Designing a minibinder against 3-hydroxyisobutyrate dehydrogenase

How does a small helical protein cover a hydrophobic patch surrounded by charges? The site on this 3-hydroxyisobutyrate dehydrogenase from Burkholderiales mixes isoleucine, leucine, valine and alanine with lysines and acids, so a binder must bury nonpolar surface while leaving each charge a partner or access to water. All structures and binding outcomes here are computed rather than measured.

Target sequence: MTQPIGFAGLGAMGWPMAACLVKATHDVVVHDARFDRAAKFAREFDCRVASSGRELAVAPIIITMLPNSDAVEAVLFGEDGAAYTMTPGGIVIDMSSGVPSRTMHIAERLAALGIALVDAPVSGGVRRAERADLTIMTGGREEVISRVAPVLRALGREPVHVGSIGAGHAMKALNNLSLAGGFLIALEAVLIGKKFGLDPDRMIDVLNASSGMNYNTQTKFKPFLLSGTYAAGFSLDLLVKDVGIAADLASELAADVPFTRECLARWKAALIALGPGRDHTEIARVAAELASVAFP

Starting binder, 73 residues: RKLTREEMKELRKEFLELLRDRDDDDDDDDEEMRVINVLSKIYKKLRKKGFSFEDALEYVDELEDWYENGNDN

Predicted starting complex, target first:
Amino acid sequence: MTQPIGFAGLGAMGWPMAACLVKATHDVVVHDARFDRAAKFAREFDCRVASSGRELAVAPIIITMLPNSDAVEAVLFGEDGAAYTMTPGGIVIDMSSGVPSRTMHIAERLAALGIALVDAPVSGGVRRAERADLTIMTGGREEVISRVAPVLRALGREPVHVGSIGAGHAMKALNNLSLAGGFLIALEAVLIGKKFGLDPDRMIDVLNASSGMNYNTQTKFKPFLLSGTYAAGFSLDLLVKDVGIAADLASELAADVPFTRECLARWKAALIALGPGRDHTEIARVAAELASVAFP
Amino acid sequence: RKLTREEMKELRKEFLELLRDRDDDDDDDDEEMRVINVLSKIYKKLRKKGFSFEDALEYVDELEDWYENGNDN
Repeated sequence: MTQPIGFAGLGAMGWPMAACLVKATHDVVVHDARFDRAAKFAREFDCRVASSGRELAVAPIIITMLPNSDAVEAVLFGEDGAAYTMTPGGIVIDMSSGVPSRTMHIAERLAALGIALVDAPVSGGVRRAERADLTIMTGGREEVISRVAPVLRALGREPVHVGSIGAGHAMKALNNLSLAGGFLIALEAVLIGKKFGLDPDRMIDVLNASSGMNYNTQTKFKPFLLSGTYAAGFSLDLLVKDVGIAADLASELAADVPFTRECLARWKAALIALGPGRDHTEIARVAAELASVAFP
Repeated sequence: RKLTREEMKELRKEFLELLRDRDDDDDDDDEEMRVINVLSKIYKKLRKKGFSFEDALEYVDELEDWYENGNDN
């Protein structure tokens, strides 16, 4: 008899992830701050719904997939928080993007209640979540990760254990820093080339056949920048937040990383200029204006 | 055109007022994102008044620096 799995957070990523758990025949109890959304999921997938963290805590394993560390703390430690009712020996798997220092503090609070934490953020977006094909990076004790590995395999590829508690969240932020920096430098290369008289479409072909290629040049530049659609599906707000987490981590560690600071400054300027709620690829409009280049 | 010292003081007052004046749709608990949203509103206002992209961002940067350094005039 399988033990129930609690799932808190049914947003754009959480909904397909919870669906994958149900389809993998796990006994799932769902929760969302908007009860109507959780009730809709439970009706659609024929699973249980929890109206509070207390009700969610019937599950010895609880997954959180929430917008930030504040939301995770609210579900666990807020009014009727799940952590106060969970049976000692339970496990929280925080699959949200989070701040590593906040993750470590959450883990300390849970440990005081006899509850283990694994930070297990994901990469791959909504489409890979729907296909149970997420990249999962884990932080925490190896024996705890081993106990939840079957649950994680229902959501994605074999989890990659990257270190102690908070290491998963740190690795996620650092991955997105690399993505954000790679976007900017490749974009500037294309803008320079266009100003010189090169065709951006051909430039991107050359980059993708050469050592200057990266994930952004391969997957975003033609379909979303050159097309002018700017609809890659990853929000500017979230990317700036992740780069900010990475920059804060560097500051906390006294690491002198001037390119990271410039990367954050440029992405933040784009967020200010465009306003919240835009796709991250729209930075190309801001960069082109700054460079005085008509683009696409 | 450039903001005068008095215009910059008015912008600082407006920034603080907008930061205190949360509307019902502002449900982001992230304080940094709240500050950015207010800075975005001020940026857009400056652009409507005819300030260049570069100048509007520079004033918003100055405003943010002033706020983070203790609101000292």

At the start, binder helix 2 lays I36, L39, S40 and Y43 across the patch around target I272, with M33 against target D237. Helix 3 adds hydrophobic contacts through F53, L57 and V60. Binder R47 and E64 form salt bridges with target E289 and K268, respectively. Each design is built from, and compared with, the current lead, the best binder so far.

Q: Suppose the binder takes S40→W in helix 2. Is that an upgrade for binding?

A: No, a predicted downgrade. S40 sits against target I272 and hydrogen-bonds to its backbone. With tryptophan, the binder cannot be placed reliably, so the new contacts are unknown. The ring probably does not fit where a small hydroxyl does.

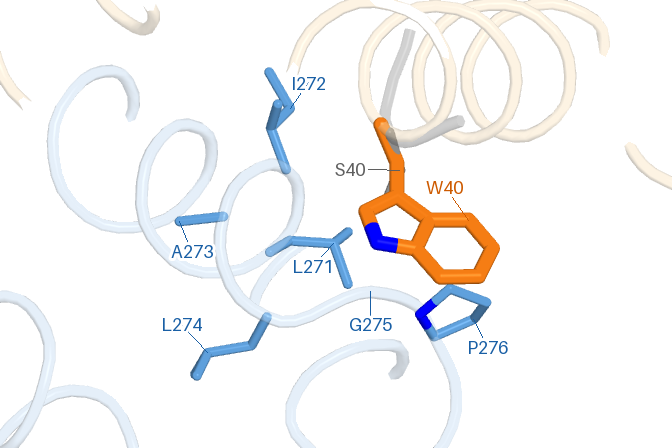
S40→W beside target L271 through P276, with the old side chain gray, the new one orange and target residues blue. The close-ups each come from a single predicted structure, whose polar contacts are dashed; a bond that most other predictions lack is treated as absent in the text.

Q: True or false: R47→M, in helix 2, costs some binding.

A: True, predicted binding is lost. R47 pairs with target E289, whereas methionine finds no lasting contact. Removing the charge, and with it the salt bridge, is the likely cause.

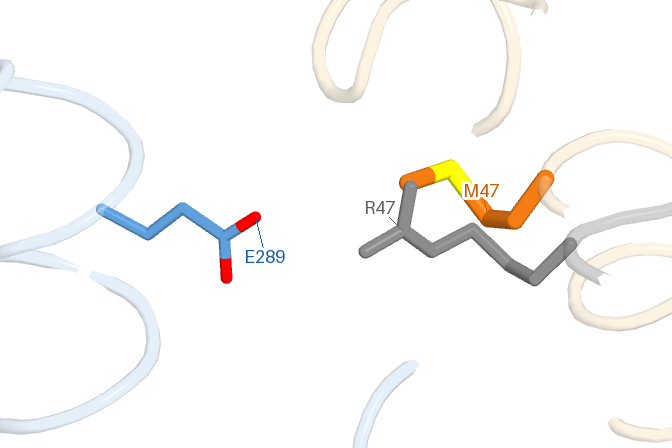
R47→M near target E289.

Q: Judge D29→E, early in helix 2: does binding drop?

A: No, it is predicted to hold steady. Neither acid touches the target consistently, so the extra methylene apparently changes little. The substitution is not kept.

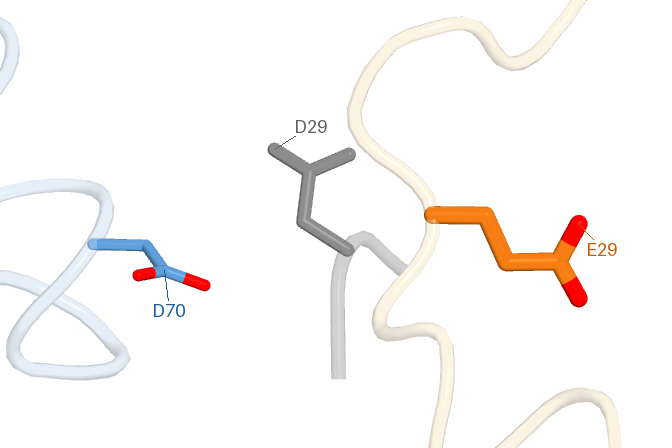
D29→E with target D70.

Q: Suppose L18→R goes into helix 1. Does binding improve?

A: No, the prediction is more of a wash. Neither residue engages the target. Binder M33 picks up a contact with target P276 without evident benefit, and the starting binder remains the current lead.

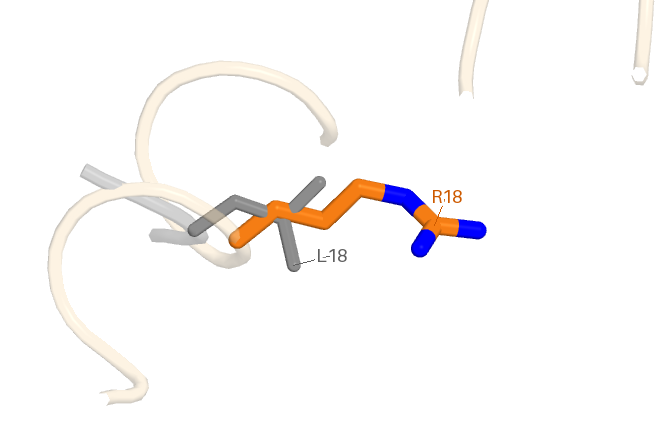
L18→R, with no target residue near enough to draw.

Q: True or false: D28→Y, early in helix 2, weakens binding.

A: False; the design gains predicted binding. Aspartate has no stable partner, while tyrosine rests against target P276. Aromatic rings pack well on proline, which may explain the gain even though binder F53 loses contact with target E289. This becomes the current lead.

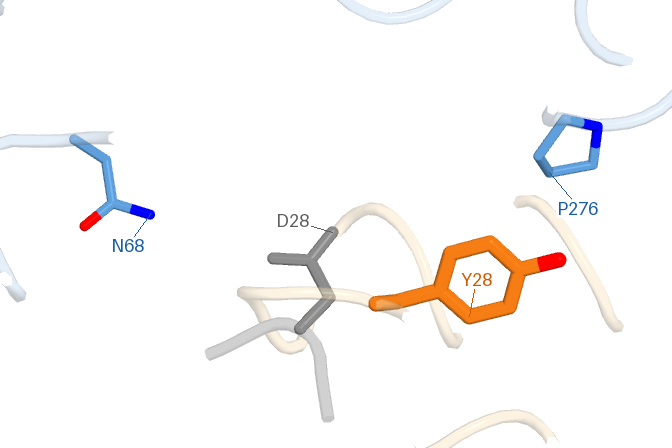
D28→Y with target N68 and P276.

Q: Consider N37→Y in helix 2 together with E54→R in helix 3: does binding fall?

A: No, predicted binding climbs. N37 touches target P276; Y37 keeps that contact, extends to target L271 and D237, and hydrogen-bonds to the latter. E54 only grazes target L290, whereas R54 hydrogen-bonds to its backbone.

The binder also shifts. M33 reaches target K241, E32 approaches the like-charged target D248, R47 loses its salt bridge, and L57 leaves target A269 and I272. The new bonds and packing seem to outweigh the costs, though neither substitution can be credited alone. Both are carried forward.

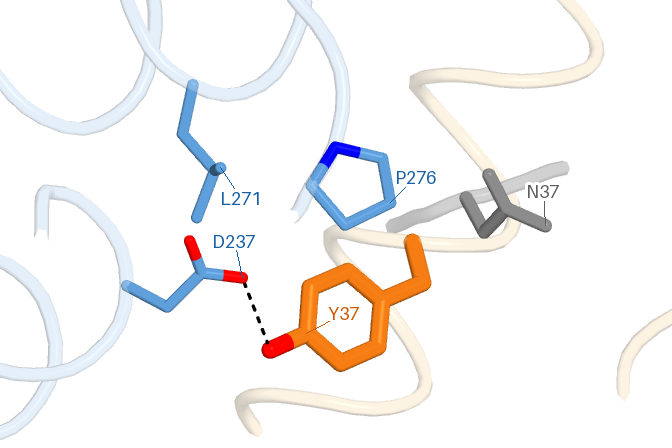
N37→Y among target D237, L271 and P276.

Q: Suppose M33→I is made in helix 2. Is that a step up?

A: No, a step down in modelled binding. Methionine spans target D237 and K241, while isoleucine keeps only K241. The shorter, branched chain probably lacks the reach, and added packing between binder R54 and target L290 does not compensate.

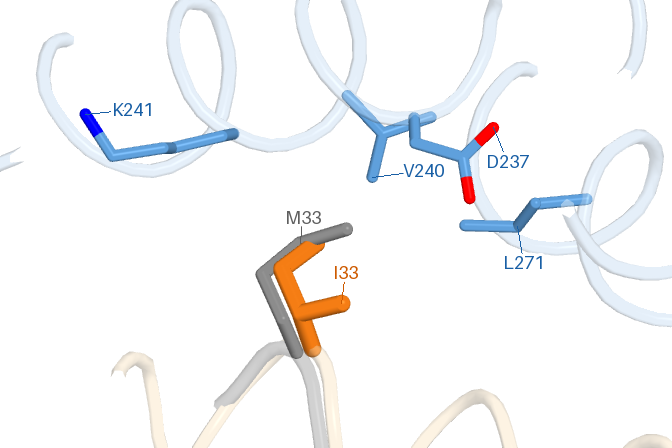
M33→I among target D237, V240, K241 and L271.

Q: True or false: F53→N with E64→W, both in helix 3, sacrifices binding.

A: True, and the predicted loss is large. F53 covers target V286, E289 and L290; asparagine hydrogen-bonds to E289 but gives up V286. W64 lies against target K268 and I272 but cannot replace the salt bridge to K268. Binder R47 and L57 regain contacts, to no avail. Reduced hydrophobic cover, the missing charge pair or both could be responsible.

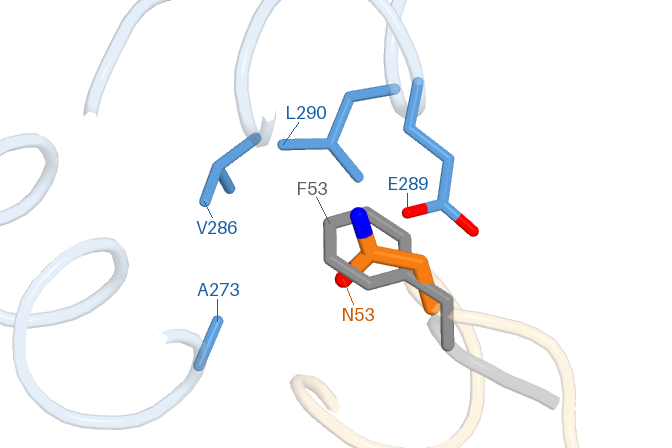
F53→N with target A273, V286, E289 and L290.

Q: Judge M33→E in helix 2: does binding drop?

A: Yes, predicted binding drops sharply. Glutamate holds neither of methionine's contacts with target D237 and K241. The binder shifts, regaining some earlier contacts, but Y37 loses its hydrogen bond to target D237 and I36 leaves target K268. Repulsion from D237, or the cost of burying a charge, plausibly outweighs any attraction to K241.

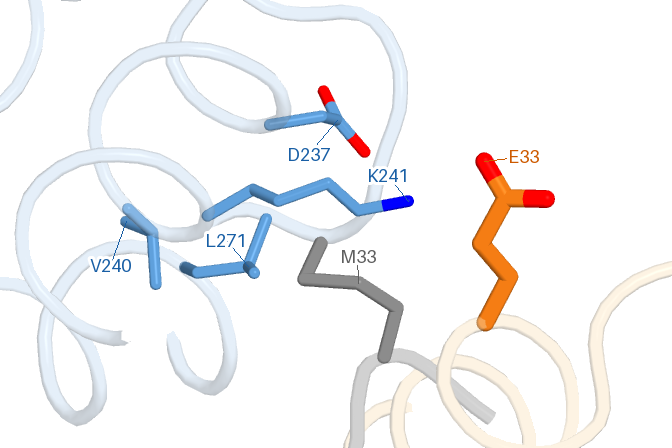
M33→E among target D237, V240, K241 and L271.

Q: Suppose Y28→G in helix 2 comes with F53→M in helix 3. Is that an upgrade?

A: Yes, a predicted upgrade. In the current lead, the backbone of Y28 hydrogen-bonds to target N68; glycine has no lasting contact. M53 touches target V286, E289 and L290 just as phenylalanine does. Meanwhile, binder R47 recovers its salt bridge and L57 returns to target A269 and I272. Flexible methionine may let the helices settle, although this design alone cannot separate the two substitutions. Both enter the current lead.

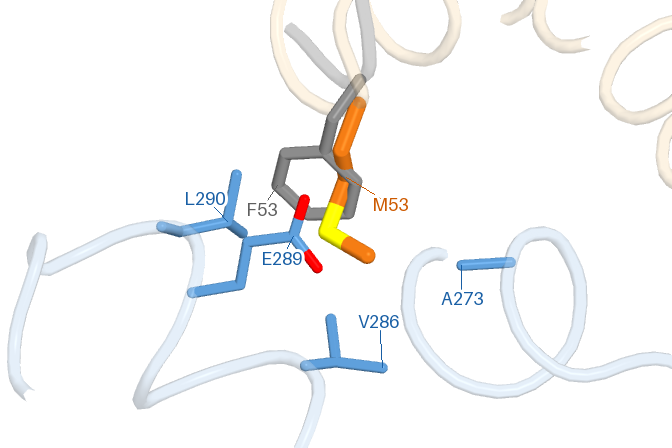
F53→M with target A273, V286, E289 and L290.

Q: True or false: L39→M, in helix 2, loosens the binder's hold.

A: False; predicted binding is retained. Both side chains contact target I272, and methionine also reaches target K268 with no apparent advantage. The current lead keeps leucine.

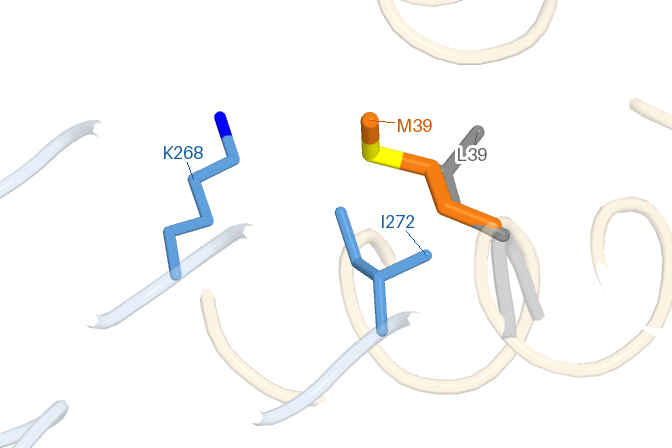
L39→M beside target K268 and I272.

Q: Take D27→S, in the loop before helix 2, together with G28→Y: does binding decline?

A: No, computed binding stays about level. Position 27 has no consistent target contact either way. Unlike glycine, Y28 makes a backbone hydrogen bond to target N68 and touches target A74, but these contacts bring no clear gain. Neither substitution is kept.

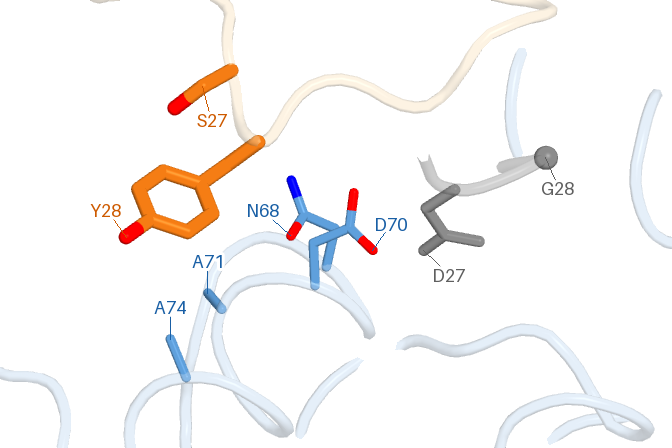
G28→Y and D27→S near target N68, D70, A71 and A74, with the old binder laid onto the new pose.

Q: Suppose G28→Y is made alone. Does binding improve?

A: No, it is predicted to be a wash. The backbone hydrogen bond to target N68 returns without benefit, so glycine stays. Because this reverses half of the Y28→G and F53→M pair at little cost, it points to M53 as the source of that pair's gain.

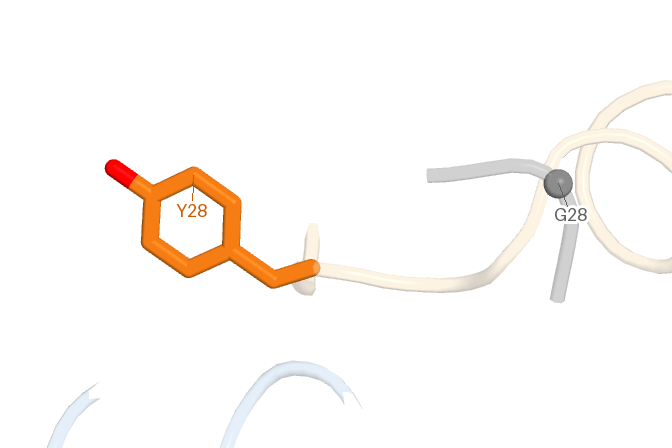
G28→Y, with the old binder laid onto the new pose and no target residue near enough to draw.

Q: True or false: M33→I in helix 2 plus M53→F in helix 3 costs binding.

A: True, modelled binding is lost. In place of methionine's packing against target D237 and K241, I33 merely brushes target D237, V240 and L271. F53 keeps the same partners as M53. The result fits the earlier setback with M33→I alone, and the return to phenylalanine may contribute.

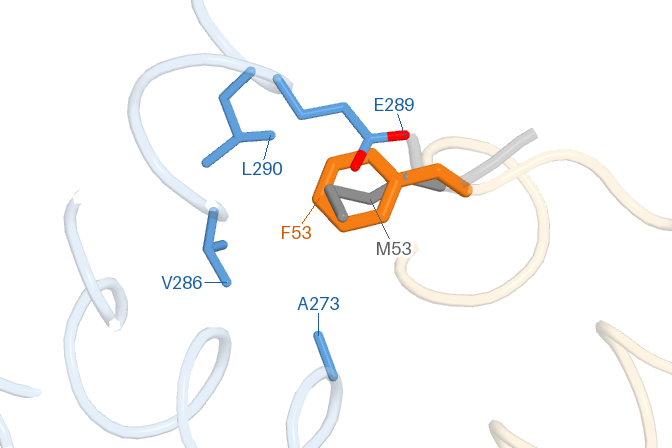
M53→F with target A273, V286, E289 and L290.

Q: Judge L39→Y in helix 2: does binding drop?

A: No, it is expected to hold steady. Tyrosine rests on target I272 as leucine does, suggesting room for a larger side chain. Binder R47 loses its salt bridge, and the contacts do not explain why that carries no clear penalty. Leucine stays.

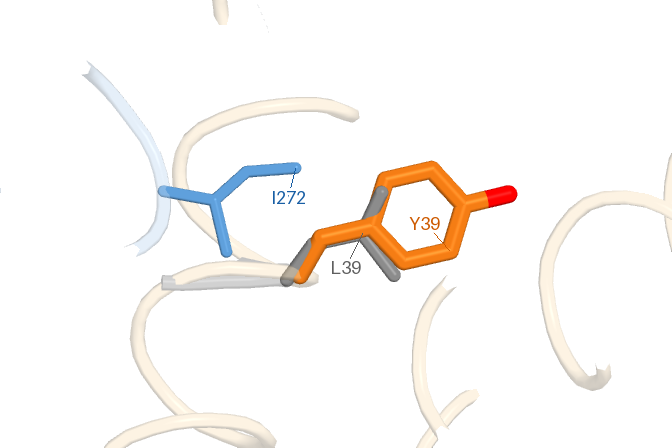
L39→Y beside target I272.

The best design overall is the one produced by Y28→G with F53→M. Relative to the start it carries D28→G, N37→Y, F53→M and E54→R. It is predicted to bind far better, and its interface is modelled with confidence.

Final binder: RKLTREEMKELRKEFLELLRDRDDDDDGDDEEMRVIYVLSKIYKKLRKKGFSMRDALEYVDELEDWYENGNDN

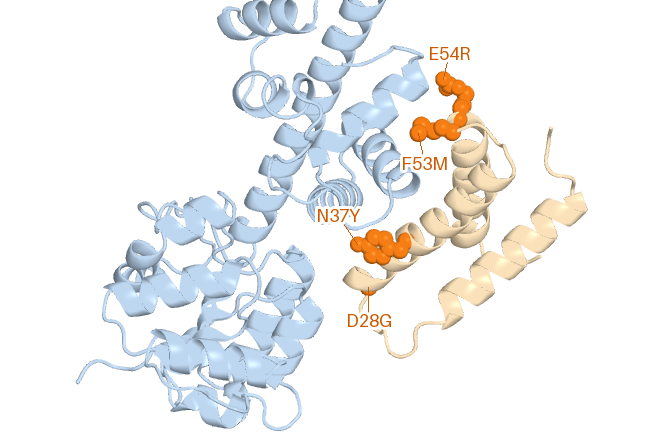
The final complex, with the target pale blue, the binder pale orange and side chains that differ from the start shown as orange spheres.

The predictions favor a binder that surrounds target I272 and its neighbors with nonpolar surface, here from I36, L39, Y43, L57 and V60. Of these, only position 39 is varied, and it accepts methionine or tyrosine. Small, hydrogen-bonding serine suits binder position 40, and flexible methionine suits 33 and probably 53. Binder Y37 and R54 are favored as a pair, hydrogen-bonding to target D237 and the backbone of target L290.

At the charged border, the predictions favor keeping binder R47 opposite target E289, though that bridge comes and goes, and less certainly E64 opposite target K268. The substitutions tried at binder positions 18, 27 and 29 make little difference, and 28 takes glycine or tyrosine in the final setting. The choices to avoid are a bulky ring at 40, a branched or acidic side chain at 33, loss of the positive charge at 47, and asparagine at 53 combined with tryptophan at 64.